User: My target is a winged helix-turn-helix transcriptional regulator from Actinomycetaceae: MTLINTSSSSLAATIDDTPTSFDDFLKVLSGLSLTSNVIEIDVDRQRVTIDGKSAGLCAKEIELLTYLAARADHAVSRAELFATVWSGSELGDDSRTVDAHIRRLRKKLSIAPDLISTVRGQGYRLNSAPSIHVLATPVHALAA

My starting design is a nanobody: EVQLVESGGGLVQAGGSLRLSCVASGIYFRKKNPAWYRQPPGNERDWVATIFKPHKKYADSVKGRFTVSRDNAKNTLYLQMNSLEPEDTATYYCWDHGIRIWGQGTLVTVSS

Predicted starting complex, target first:
């Protein structure tokens, strides 16, 4: 699912131009719905908010979401997620733990249903969009 | 304060080997599950390998060529890199998910 662009400027210029793709259709719908919920994903502070209010995520859900956000628009394998986010776990290689947390994230963040995609055979991907604000400290460009 | 200092990078010809080190201060690696990442020039940082007891996990692109290990007495994480390829050229970082602090990294350049 393509993330919805909240800009409506192109609609005014093309009144008779009906959408020819799913993406065009979604842009028209977002222009008709002016409600814009901002999800801020603060990687450094491990804080996730919706319109400035806590999203109500548990610590592990925040860790998972912020890991995906640091790699927005790129699929992250279940193996990588487990080896990093659950690196302190005594559960060997349990990809079902990852899936369960993704399910909980989708439920708690259902206002943005296209936020996290399952990429078949590759894992999970957080999808960037204008309403999704990822805040992270830049990595230093030089090694000392 | 927690610091991570990577070293051991340099210029090496394809097929060669390097051993990277990451010394931690302010924490004990024995109590953590540290990882190596790399950032190729102009690209995003990629996961390379993690030690988490009792397992070691590797990205598919490095399996069989790279080995992660640690020396708890020296509080040091190692990455042994064999059969290096030009695609391994990157700045290498150590990191622990629980610490969430990056070091300065160490540059590895693999020439063909």
């Amino acid at each position: 699912m393509t993330l919805i662009n909240t800009s409506s400027s192109s609609l005014a210029a093309t009144i008779d131009d009906t959408p020819t793709s799913f993406d065009d259709f979604l842009k028209v719908l977002s222009g008709l719905s002016l409600t814009s919920n901002v999800i801020e994903i603060d990687v450094d502070r491990q804080r996730v908010t919706i319109d400035g209010k806590s999203a109500g995520l548990c610590a592990k859900e925040i860790e998972l979401l912020t890991y995906l956000a640091a790699r927005a628009d790129h699929a992250v394998s279940r193996a990588e997620l487990f080896a990093t986010v659950w690196s302190g776990s005594e559960l060997g290689d349990d990809s079902r733990t990852v899936d369960a947390h993704i399910r909980r994230l989708r439920k708690k963040l259902s206002i943005a249903p296209d936020l996290i995609s399952t990429v078949r055979g590759q894992g999970y991907r957080l999808n960037s969009a204008p309403s999704i604000h990822v805040l992270a400290t830049p990595v230093h460009a030089l090694a000392a | 304060e927690v610091q991570l200092v990577e070293s051991g990078g340099g210029l090496v010809q394809a097929g060669g080997s390097l051993r990277l080190s990451c010394v931690a201060s302010g924490i004990y690696f024995r109590k953590k599950n540290p990882a190596w990442y790399r950032q190729p020039p102009g690209n995003e940082r990629d996961w390379v390998a993690t030690i988490f007891k009792p397992h070691k996990k590797y990205a598919d692109s490095v399996k069989g060529r790279f080995t992660v290990s640690r020396d708890n007495a020296k509080n040091t994480l190692y990455l042994q890199m064999n059969s290096l390829e030009p695609e391994d050229t990157a700045t290498y970082y150590c990191w622990d998910h629980g610490i969430r602090i990056w070091g300065q990294g160490t540059l590895v350049t693999v020439s063909s």

How does it sit on the target?

Advisor: The predictions find no reliable placement for it. All structures and binding outcomes here are computed, and none is measured. Residues are numbered sequentially along each chain, not by an antibody scheme.

User: Should I expect the first step, T50N/K57D/R100I, to leave binding intact or change it?

Advisor: Change it, for the worse, by prediction. It removes positive charges from CDR2 and CDR3 and adds a negative one, but neither design settles into a pose that could explain the drop.

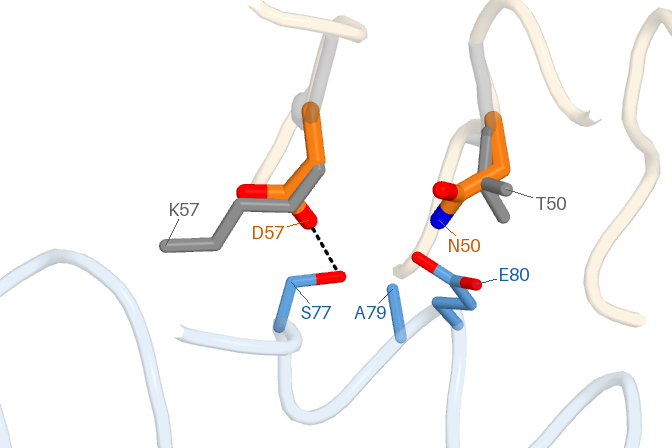
T50N and K57D near target S77, A79 and E80, with the old binder overlaid on the new pose (old side chains gray, new orange, target residues blue). Dashes in these pictures mark polar contacts in a single prediction; the text goes by what most predictions agree on, which may be fewer bonds.

User: Label N33T/T50I/R100K as gain, loss or neutral.

Advisor: A predicted loss against the start. Binder position 33 in CDR1 trades an amide for a hydroxyl, 50 turns hydrophobic and 100 stays positive. Placement remains uncertain, and so does the cause.

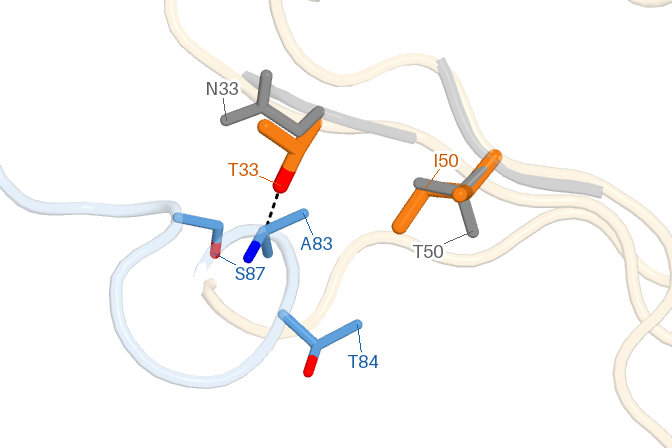
N33T and T50I near target A83, T84 and S87, with the old binder overlaid on the new pose.

User: Quick check on T50V/H55V/R100K: gain, loss or wash?

Advisor: A computed loss. Two valines make CDR2 greasier without yielding trustworthy contacts to interpret. The start remains the best design so far.

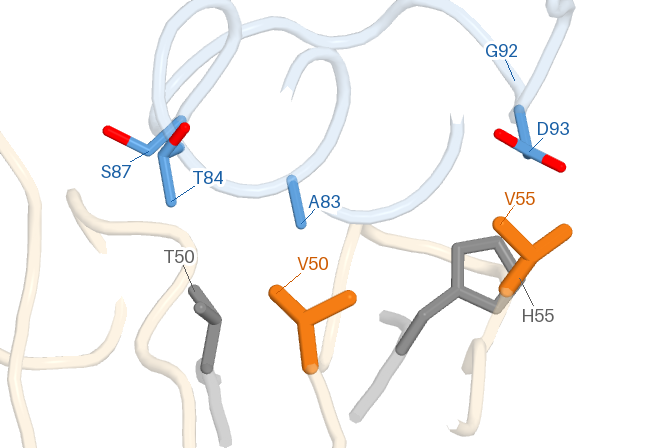
T50V and H55V near target A83, T84, S87, G92 and D93.

User: Claim: H55R/H97F and the start bind about equally. True or false?

Advisor: False; the variant is predicted to bind better, and both mutations carry forward. A definite pose appears. In CDR2, R55 hydrogen-bonds to the backbone of target loop residues S89 and L91, a good job for a long hydrogen-bond donor. In CDR3, F97 nestles against target E63, Y67, T84 and V85, a partly nonpolar patch suited to a ring. Either mutation, or both, could be responsible.

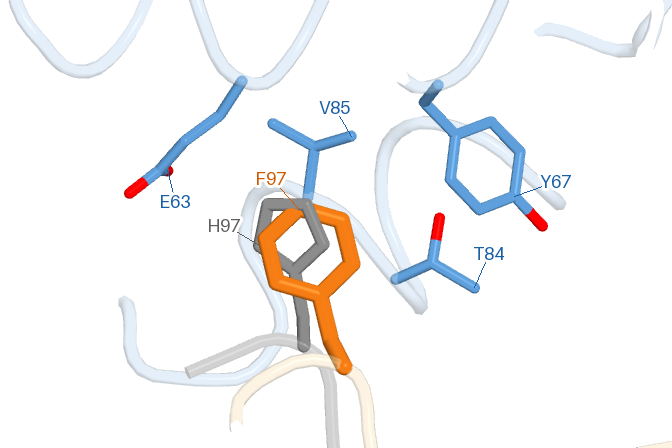
H97F near target E63, Y67, T84 and V85.

User: Would R55Q/F97Y/I101Q compromise the hold on the target?

Advisor: Yes, severely, in the prediction, and the pose becomes uncertain. Glutamine may fall short of the target backbone that R55 reaches, and tyrosine's hydroxyl may fit poorly where F97 sits. Binder I101 has no consistent contact to lose, though its mutation could still matter.

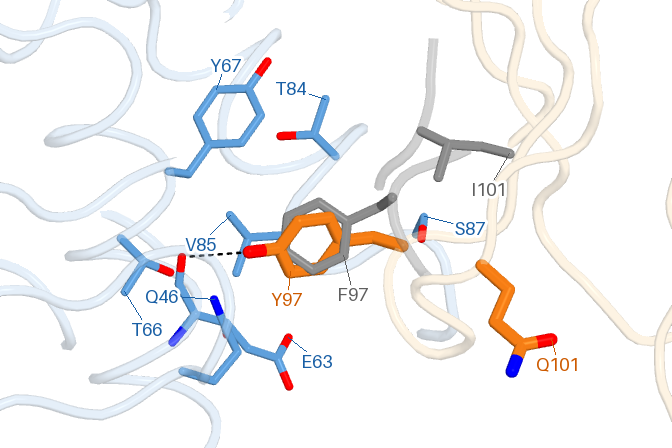
F97Y and I101Q near target Q46, E63, T66, Y67, T84, V85 and S87.

User: Does F52L alone leave binding intact?

Advisor: No, predicted binding gets much worse. In CDR2, F52 rests against target A83 and S87; with leucine, the binder has no clear placement. Hydrophobicity alone seems insufficient here, perhaps because a branched side chain cannot mimic the flat ring.

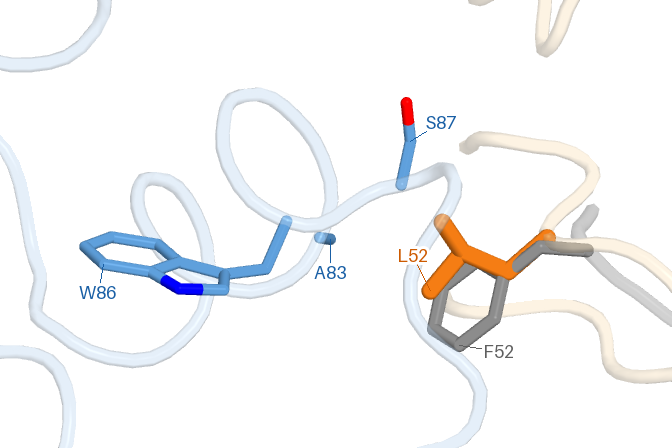
F52L near target A83, W86 and S87.

User: How would you label T50S?

Advisor: As a predicted loss. Binder T50 touches target A83, and serine leaves the pose unresolved. It keeps the hydroxyl but drops the methyl, suggesting that this small nonpolar contact matters.

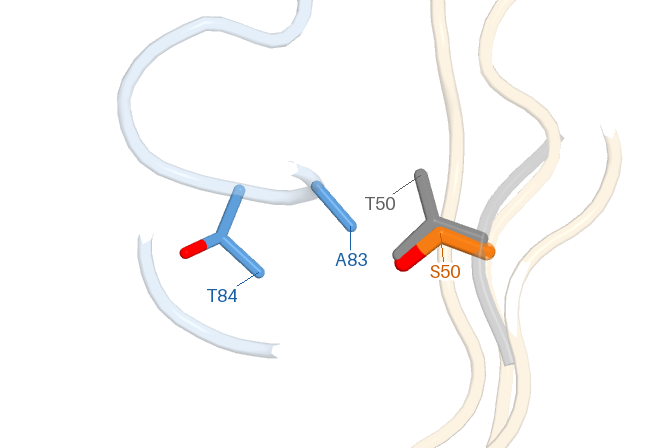
T50S near target A83 and T84.

User: R55W/R100Y/I101V: gain, loss or wash?

Advisor: A large computed loss, with no dependable pose. Aromatics replace two hydrogen-bonding arginines: R55, which reaches the target's loop backbone, and R100, which bonds to and lies against target Q46. Those losses plausibly matter more than trimming I101, though this step cannot separate them.

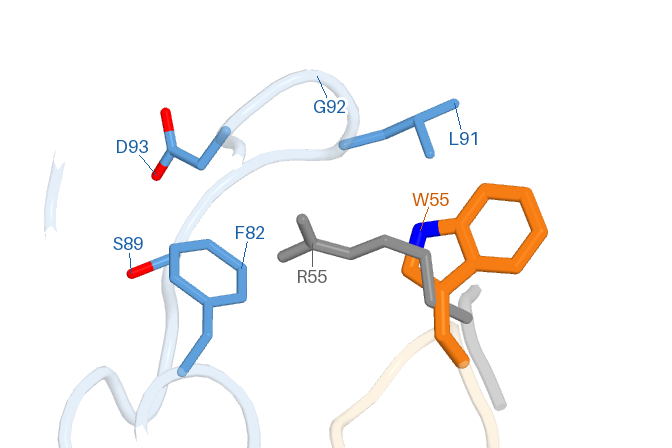
R55W near target F82, S89, L91, G92 and D93.

User: True or false: F52V/R55D/F97N binds about as well as the best design so far.

Advisor: False; it is predicted to bind far worse, and its placement is unclear. The binder loses the rings lying against target A83 and S87 and around target Y67. Aspartate also cannot donate the hydrogen bonds that R55 does.

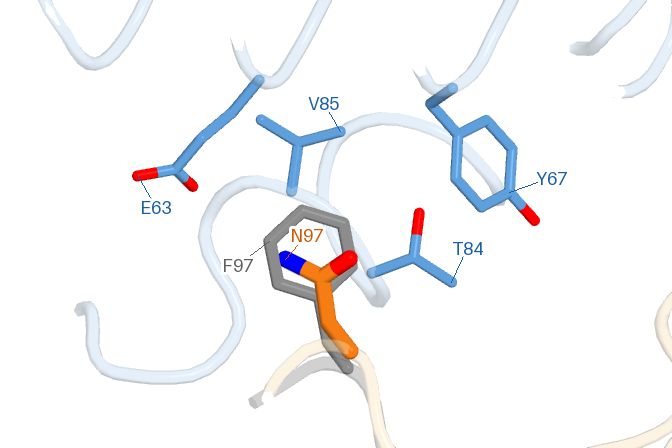
F97N near target E63, Y67, T84 and V85.

User: Would N33S loosen the hold?

Advisor: Unlikely; the modelled hold tightens, and N33S is kept. Binder N33 merely touches target S87, whereas S33 also hydrogen-bonds to its backbone. The shorter side chain probably positions its polar group better against the loop. Elsewhere, binder R45 gains a backbone hydrogen bond with target R71.

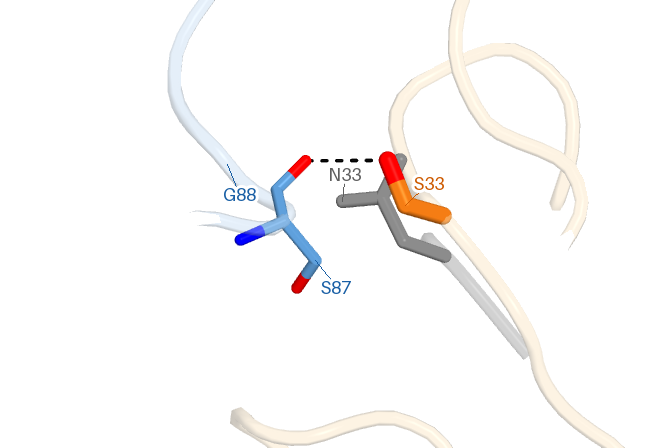
N33S near target S87 and G88.

User: Should I expect F52E/K57R/F97N to change binding?

Advisor: Yes, for the worse, by prediction. E52 trades packing against target F82 and A83 for a hydrogen bond to the target's G88 backbone. N97 trades the ring's broad contact for bonds to target E63 and the V85 backbone. R57 preserves lysine's salt bridge with target D93, while binder S33 moves its backbone bond from target S87 to G88. The new polar contacts apparently do not repay the lost aromatic packing.

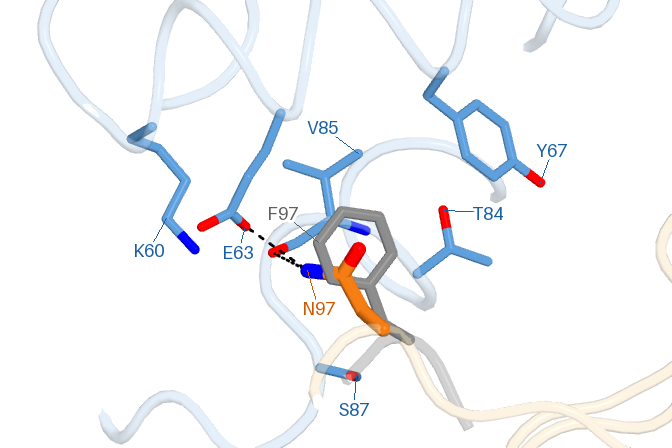
F97N near target K60, E63, Y67, T84, V85 and S87.

User: Is T50D/K57Q/R100T a gain, a loss or neutral?

Advisor: A large predicted loss, leaving no convincing pose. D50 puts a charge where threonine meets target A83, Q57 cannot form the salt bridge to target D93, and T100 may be too short to reach target Q46. Any of these could contribute.

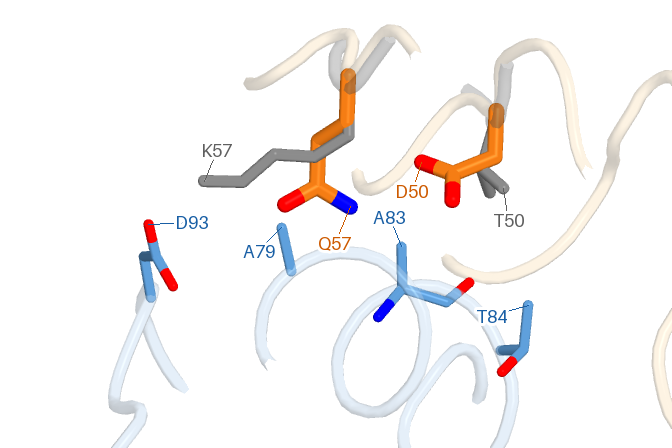
K57Q and T50D near target A79, A83, T84 and D93, with the variant overlaid on the earlier design's pose.

User: Quick check on S33K/F52D/K57Y?

Advisor: A computed loss. K33 bonds to target S87 but lacks serine's backbone bond. D52 leaves target F82 and A83 for S87 and the G88 backbone, and Y57 touches target A83 and S87 without the D93 salt bridge. The pose shifts, taking binder F97 off target E63 and T84, and binder R45 off target V139, so the cost may be spread across the interface.

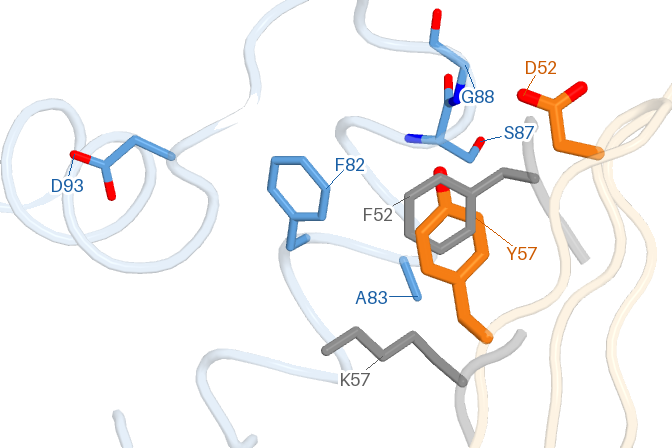
K57Y and F52D near target F82, A83, S87, G88 and D93.

User: Claim: P54T/K57F/G98K makes little difference to binding.

Advisor: False; predicted binding improves, making this the best design so far. F57 gives up the salt bridge to target D93 but covers target F82 as well as A83, a natural surface for a ring. K98 forms a salt bridge with target E63, where glycine has no lasting contact. Binder position 54 makes no steady contact before or after. Binder F52, meanwhile, leaves target F82 and A83 and picks up G88. No single mutation can take the credit.

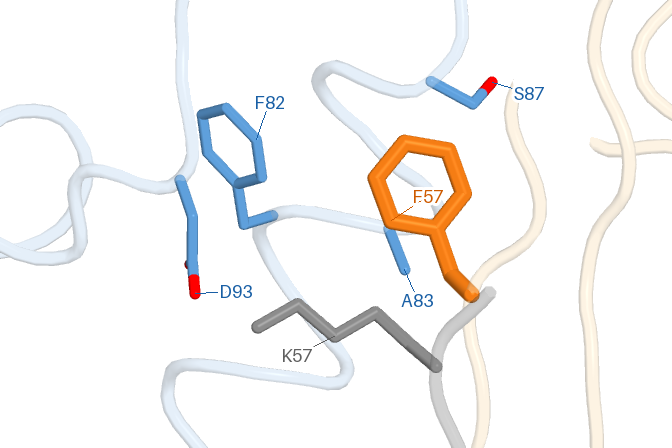
K57F near target F82, A83, S87 and D93.

User: Would P34N/F52N/K53R compromise the hold?

Advisor: Unlikely; the hold is predicted to tighten greatly, and all three are kept. Where F52 only leans on target S87 and G88, N52 hydrogen-bonds to the backbone of S87 and S89 while still touching G88. An amide suits exposed backbone because it both donates and accepts. K53 only grazes target E90, but R53 lies along it and forms a salt bridge. Binder position 34 still has no consistent contact. Binder R55 loses its backbone bonds and T54 now meets target E90, so the gain may reflect a wider rearrangement of CDR2.

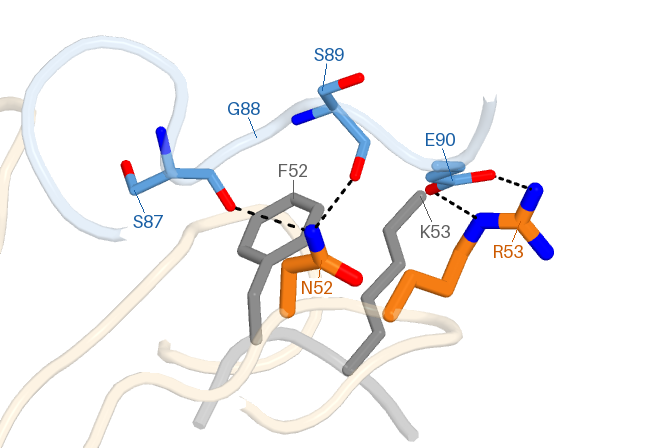
F52N and K53R near target S87, G88, S89 and E90.

User: Which design is best overall?

Advisor: The one carrying N33S/P34N/F52N/K53R/P54T/H55R/K57F/H97F/G98K. It has a confidently modelled interface and is predicted to bind far better than the start: EVQLVESGGGLVQAGGSLRLSCVASGIYFRKKSNAWYRQPPGNERDWVATINRTRKFYADSVKGRFTVSRDNAKNTLYLQMNSLEPEDTATYYCWDFKIRIWGQGTLVTVSS

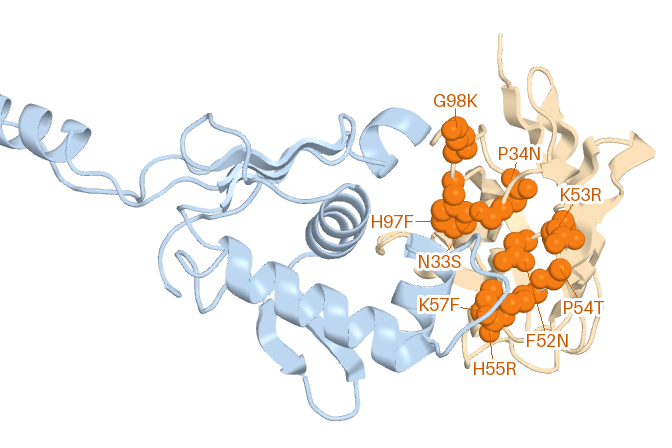
The final complex, with the target pale blue, the binder pale orange and side chains that differ from the start as orange spheres.

User: What does this target want from a binder?

Advisor: The predictions favor polar partners along the target's loop from S87 to E90: small hydrogen-bonding side chains at binder 33 and 52, and arginines at 53 and 55, which pair with target E90 and nearby D94. On the adjoining helix, around target F82, A83 and T84, they favor close packing from binder W47, T50, F57 and F97. Binder R100 adds contacts with target V43 and Q46, while framework Y37, Q39 and R45 meet target Y67, H140 and V139, respectively.

They disfavor replacing binder T50, even with serine. Variants that give up R55, F97 or R100 also fare worse, though always alongside other mutations. At binder 52, leucine hurts on its own, and valine and the acids appear only in losing combinations. Asparagine is favored there in a design where F57 already covers the helix, which suggests giving up a ring only when another residue takes over its packing.